User: An aspartate sits among the mostly hydrophobic side chains of a site on my target, the plant O-methyltransferase dimerisation domain-containing protein from Arachis hypogaea.

The target sequence is: MTTYMMASISKPQIEKLREVETTCRTTREGMGSRQRKEGSYGGIPDVIHNYGKPMPLSQLVASLQIHPSKTSFVHRLMRILVHSNFFTTKDVPSNDLEIEIGYVLTDSSMLLLKDNPLSLSPLVAAMLDPIMIKPWNQMSTWFKNDDPTPFVTEYGTPFFDYASHVPKLNEIFNDAMASDARLVSKLLKKSN

My starting minibinder, 64 residues long, is: MTLKEKMKEHYQNYLDTEKILKNMKDTEPTIAFKSYLKMMKSLMKIWGSIKVTDKDYEELFGGD

Here is the predicted structure of the unmutated complex.
């Protein structure tokens, strides 16, 4: 299991999961801006895992609390992830004459399960945190000014000074590094 | 330990692990592991280029 998961991890696969998780998180945040209580925990991998069988698109959209009008958008995103082998599909009956596609995890998406002891979900969450993403929007401004980094253009202070006053940011990075270190240590131990 | 010190240690761990893997027989799992570590090193350097000063960048990654 771990060897297959390690062999299937690649930069393109991680980047594609980041794009889908960001899109689903952004959609969920926009749809949930009026809600006080948390909706579904976890991302697409956790939702499909908990369904326990090939999961139809309509059930996936409902479980993520995505507005039904966005179903075609989610379908297009899942097609990209299936093409990249982050998920696979199986045909499921929806009635006697219809066939519906059900989504299934692969070894790659298993590494993003929150309950997996070797989950890389904290690492992906750190990469996708709004604090980490926003400086990218400052690139063109930064090229035209004398700030030392785009992070300073966005936030007004260097990263490590900013992090010293934002305890949540330290937690995010420590959790990310710890998740990665656990995986690296496990794989290295198996390789010896 | 400060966050900077932890990140420096984390980057050093990638370098140490790459050295260990360099001396091992190349199998499909070890090739995939080497590729993972190379990708993670590149991601940390891209992160640094956007977010940390030149002084901190050299401190974290300058020994490469």

How do they meet?

Expert: That aspartate, target Asp180, hydrogen-bonds to binder His10, Tyr14 and Tyr36, while the binder's first two helices cover much of the surrounding nonpolar surface. The structures here are computed, so every effect on binding is a prediction rather than a measurement. Each variant mutates the incumbent, the best binder so far, and is compared with it.

User: Binder His10, in helix 1, touches target Met177 as well as bonding to Asp180. What would you expect His10Arg to do to binding, if anything?

Expert: Probably weaken it greatly, so histidine stays. No reliable bound arrangement emerges. Arginine could pair with aspartate, but its extra length may be hard for this particular design to accommodate.

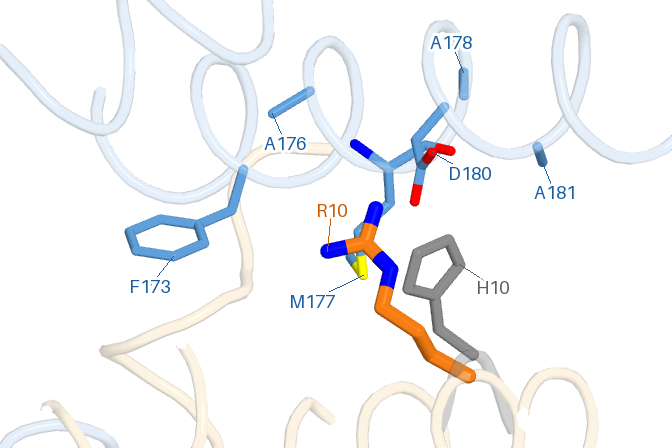
His10Arg overlaid on the earlier pose near target Met177 and Asp180, with the old side chain gray, the new one orange and target residues blue. Here and below, any dashes link polar atoms that lie close in one sampled model; some don't hold up in repeat predictions, and the text doesn't count them.

User: Binder Phe33, in helix 2, rests against target Val184, Leu187 and Leu188. Should Phe33Leu be considered a gain-of-binding variant?

Expert: No, it is predicted to lose heavily, and the incumbent stands. The variant cannot be placed with confidence; leucine may be too small to span this hydrophobic patch.

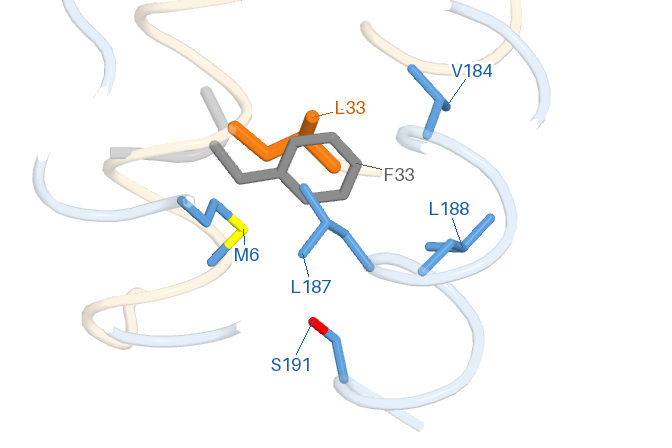
Phe33Leu overlaid on the earlier pose beside target Val184, Leu187 and Leu188.

User: Binder Ile50, late in helix 2, contacts target Trp136, Met139 and Pro150, with a backbone hydrogen bond to Phe151. Would Ile50Met be affinity-maturing?

Expert: Yes, predicted affinity improves, making this the incumbent. Methionine keeps those contacts and adds a backbone hydrogen bond to target Thr149. Its flexible, unbranched side chain may let the backbone settle more comfortably.

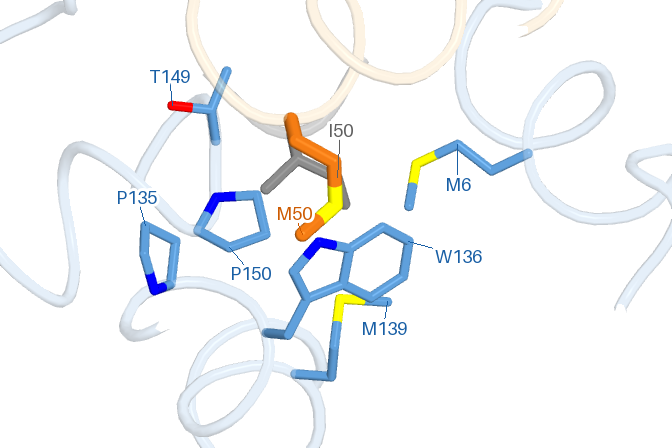
Ile50Met among target Trp136, Met139, Thr149 and Pro150.

User: Binder Tyr14, in helix 1, leans on target Asp180 and hydrogen-bonds to it. Is Tyr14His likely to strengthen binding?

Expert: No, the prediction is much weaker binding, so tyrosine stays. There is no dependable pose to inspect, but the shorter histidine may fail to reach the aspartate.

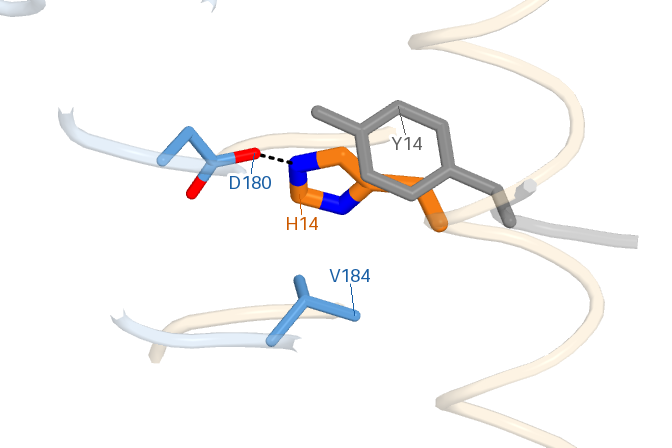
Tyr14His near target Asp180 and Val184.

User: Binder Met50 lies against target Trp136, Met139 and Pro150. How would binding shift with Met50Gly?

Expert: It is expected to weaken sharply, and methionine remains. No convincing complex forms. Glycine removes the side chain and loosens helices, and either effect could be responsible.

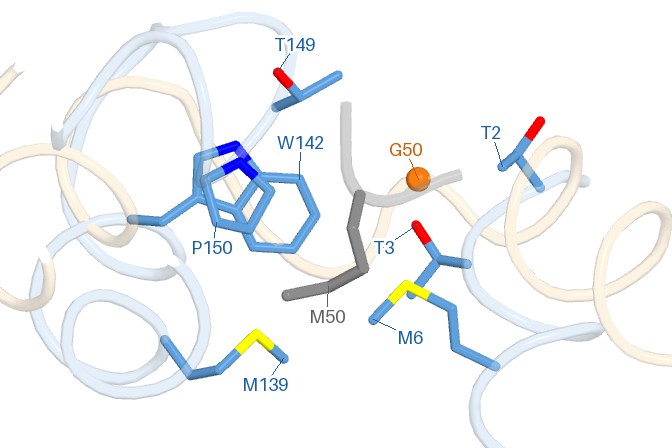
Met50Gly overlaid on the earlier pose near target Met139, Thr149 and Pro150.

User: Binder Lys51 ends helix 2, touching target Met132, Phe151 and Phe159 and sharing a backbone hydrogen bond with Phe159. What would you expect from Lys51Ser?

Expert: Stronger predicted binding, so it joins Ile50Met in the incumbent. Serine gives up Met132 but keeps both phenylalanines and the backbone bond. A small, uncharged residue may suit this nonpolar spot better, though no new contact explains the gain.

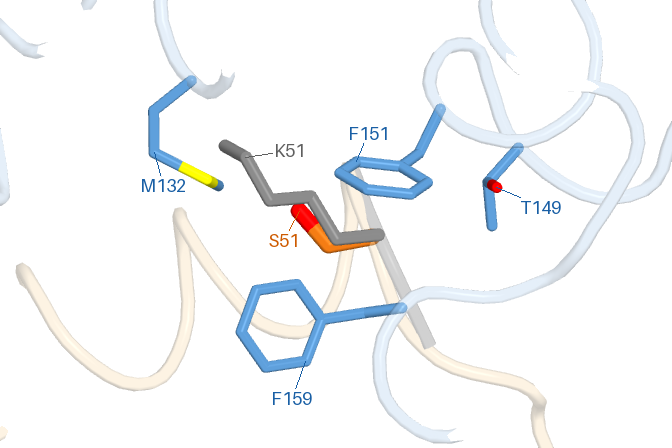
Lys51Ser beside target Met132, Phe151 and Phe159.

User: Binder His10 now touches target Met177, Asp180 and Ala181, still hydrogen-bonding to the aspartate. On this background, does His10Arg count as a gain of binding?

Expert: No, modelled binding is about neutral, and histidine is retained. Arginine keeps those neighbors and forms a salt bridge with Asp180, while binder Lys6 gains a hydrogen bond to target Asn174. Ile50Met+Lys51Ser may anchor the binder well enough to tolerate a previously damaging mutation, yet the charge pair brings no clear benefit.

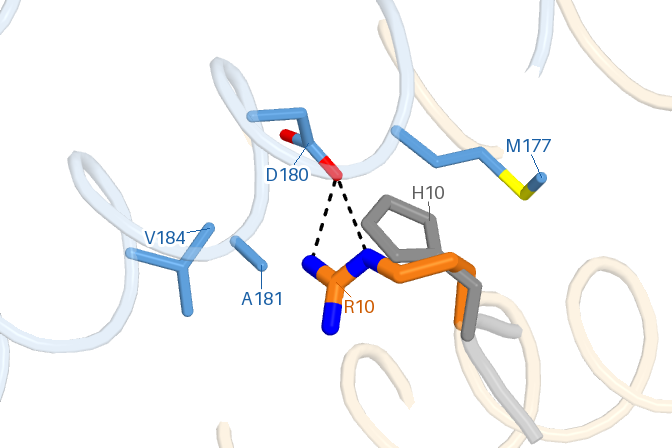
His10Arg beside target Met177, Asp180 and Ala181.

User: Besides its side-chain packing, binder Met50 makes backbone hydrogen bonds to target Thr149 and Phe151. Would Met50Pro mature affinity?

Expert: No, it severely erodes predicted affinity and is dropped. The binder finds no trustworthy placement. Proline lacks a backbone amide hydrogen and distorts helices, which plausibly disrupts this closely bonded segment.

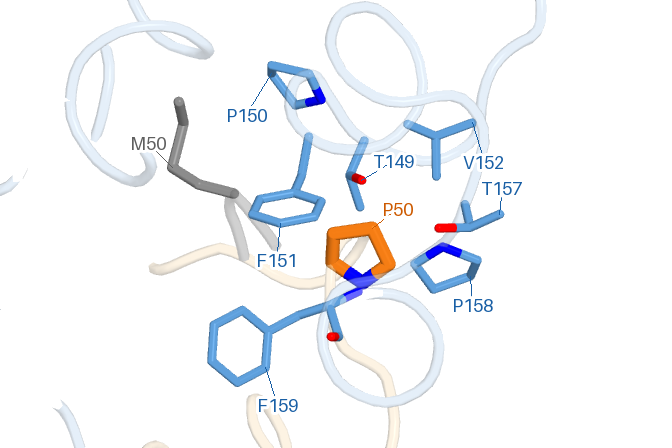
Met50Pro overlaid on the earlier pose near target Thr149, Pro150 and Phe151.

User: Binder Met7, in helix 1, nestles against target Phe160, Phe173 and Met177. Is Met7Thr likely to strengthen binding?

Expert: No, it is predicted to be roughly neutral, leaving the incumbent in place. Threonine reaches the same partners, although binder Leu3 loses target Phe159 and Asn170, and binder Leu43 loses target Met127. Methionine's full length seems unnecessary here.

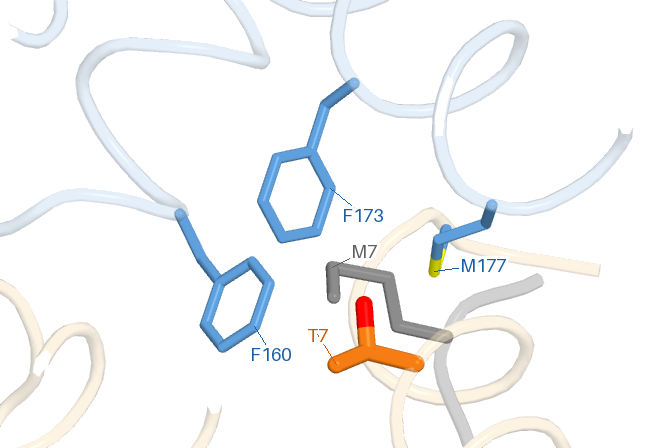
Met7Thr against target Phe160, Phe173 and Met177.

User: Binder Pro29, early in helix 2, has no consistent contact with the target. How would binding shift if the binder took on Pro29Gln?

Expert: It is predicted to strengthen, and the mutation is carried forward. Glutamine touches target Lys190, while binder Leu3 loses target Asn170. The gain could come from the new contact or from freeing the backbone of proline's constraint.

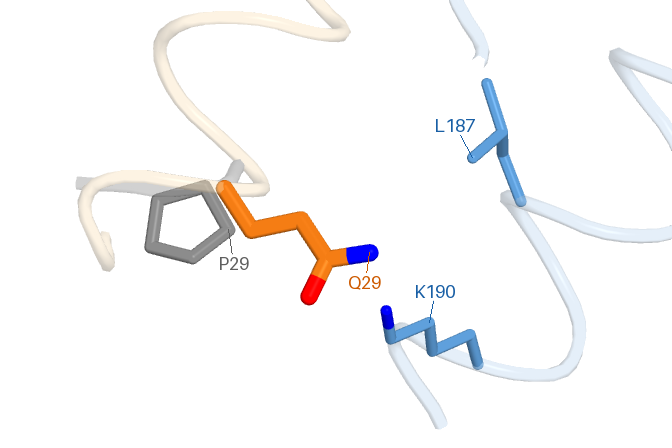
Pro29Gln near target Leu187 and Lys190, with the old binder overlaid on the new pose.

User: Binder Tyr57, in helix 3, also lacks a steady target partner. What should Tyr57Ser do to binding, if anything?

Expert: It is expected to weaken it, so tyrosine stays. Serine makes no lasting contact either, but the interface rearranges. Binder Tyr36 loses its hydrogen bond to target Ser121, and binder Met40 and Leu43 leave target Val124, despite new contacts elsewhere. The ring may support the binder's own fold.

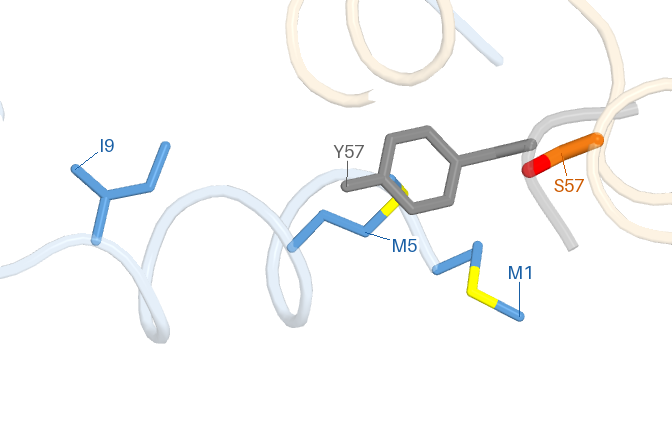
Tyr57Ser with target Met1, Met5 and Ile9.

User: Binder Leu43, midway along helix 2, presses on target Val124 and Met127. Should Leu43Val be considered a gain-of-binding variant?

Expert: No, it loses binding in the prediction and is set aside. Valine only grazes Met127. Binder Met40 and Met44 lose target Val124 and Met127 respectively, and the bond to target Ser121 disappears. A shorter, beta-branched residue probably fits this stretch of helix less well.

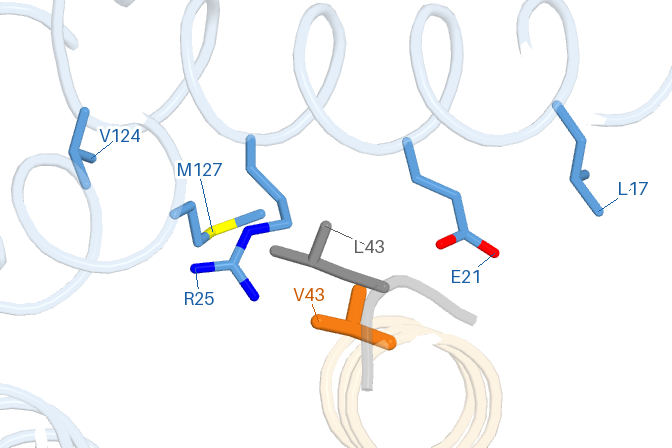
Leu43Val near target Val124 and Met127.

User: Binder Gln29 touches target Lys190. Would Gln29Ile be an affinity-maturing change?

Expert: No, computed affinity stays about flat, and glutamine remains. Isoleucine merely brushes target Ser191. Since the Lys190 contact appears dispensable, the earlier gain may owe more to removing proline.

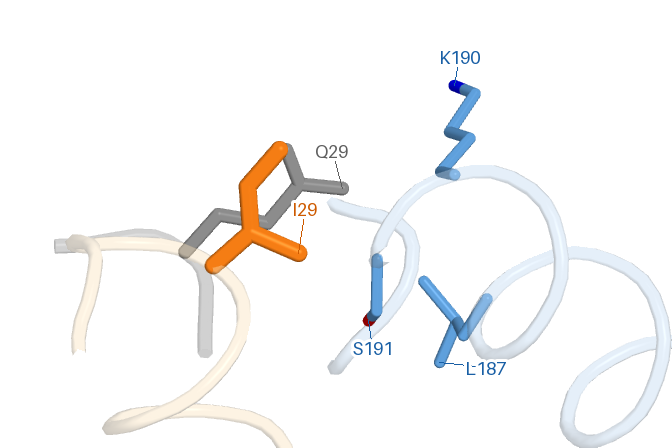
Gln29Ile near target Leu187, Lys190 and Ser191.

User: Binder Trp47, in helix 2, contacts target Met127, Met132, Phe159, Phe160 and Phe173. Is Trp47Asn likely to strengthen binding?

Expert: No, it is predicted to weaken it, so the incumbent holds. Asparagine keeps no stable target contact, and binder Met40 and Leu43 lose target Val124. A small polar side chain presumably cannot replace a broad ring among methionines and phenylalanines.

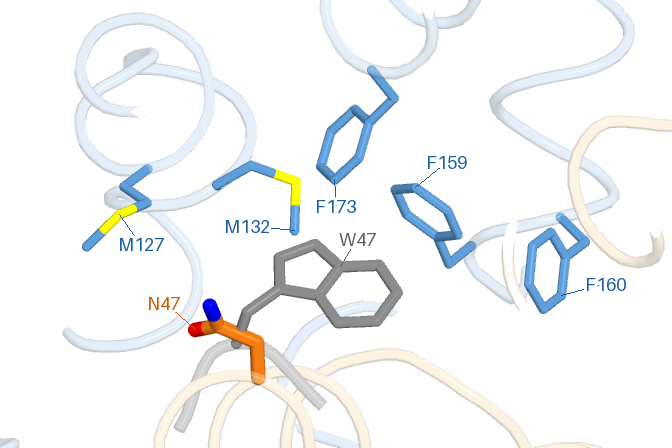
Trp47Asn among target Met127, Met132, Phe159, Phe160 and Phe173.

User: Binder Tyr36, in helix 2, sits against target Leu118 and Ser121 and hydrogen-bonds to Ser121 and Asp180. How would binding shift with Tyr36His?

Expert: Modelled binding weakens, and tyrosine is kept. Histidine retains only the Asp180 bond, and the binder shifts, gaining some contacts but losing those from its Met40 and Leu43 to target Val124. Tyrosine's reach probably lets it bridge both polar partners.

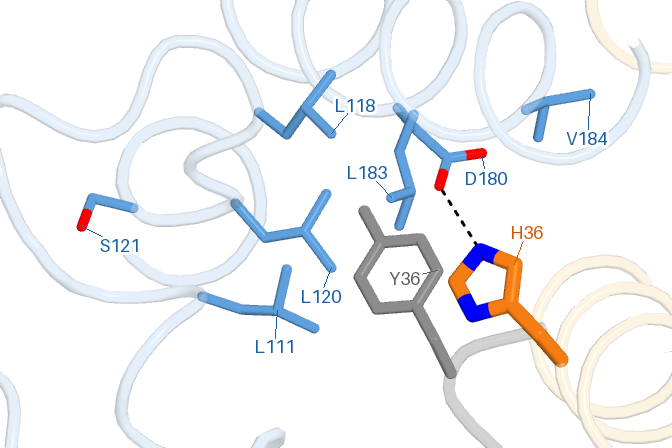
Tyr36His near target Leu118, Ser121 and Asp180.

User: Which design comes out best overall?

Expert: The one carrying Pro29Gln+Ile50Met+Lys51Ser, which is predicted to bind far better than the start and has a confidently modelled interface.

Its sequence is: MTLKEKMKEHYQNYLDTEKILKNMKDTEQTIAFKSYLKMMKSLMKIWGSMSVTDKDYEELFGGD

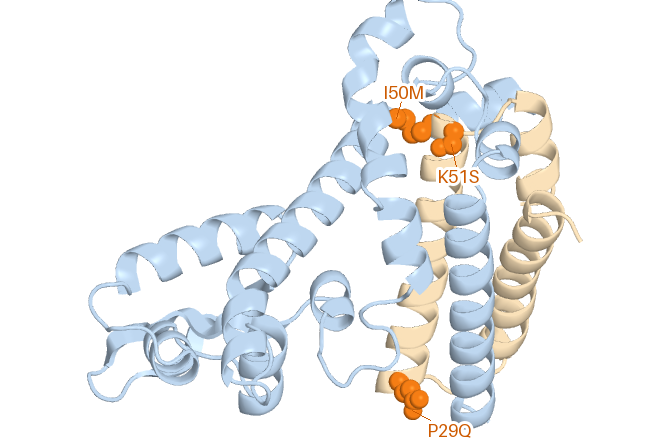
The final complex, with the target pale blue, the binder pale orange and the side chains of Pro29Gln+Ile50Met+Lys51Ser as orange spheres.

User: What does this target want from a binder?

Expert: The predictions favor substantial hydrophobic side chains along binder helix 2: Phe33 against target Val184, Leu187 and Leu188, Leu43 against target Val124 and Met127, Trp47 in the target's phenylalanine cluster, and Met50 beside target Trp136 and Met139. Around target Asp180, they favor long-reaching hydrogen-bond donors at binder positions 14 and 36, where tyrosine beats histidine.

Elsewhere on the binder, they prefer serine to lysine at 51 and glutamine to proline at 29, with isoleucine about as good there. Position 7 tolerates threonine, while arginine at 10 is neutral at best and depends on the background. They argue against shrinking the hydrophobic anchors of helix 2, putting glycine or proline at 50, or trimming Tyr57 just because it makes no steady contact with the target.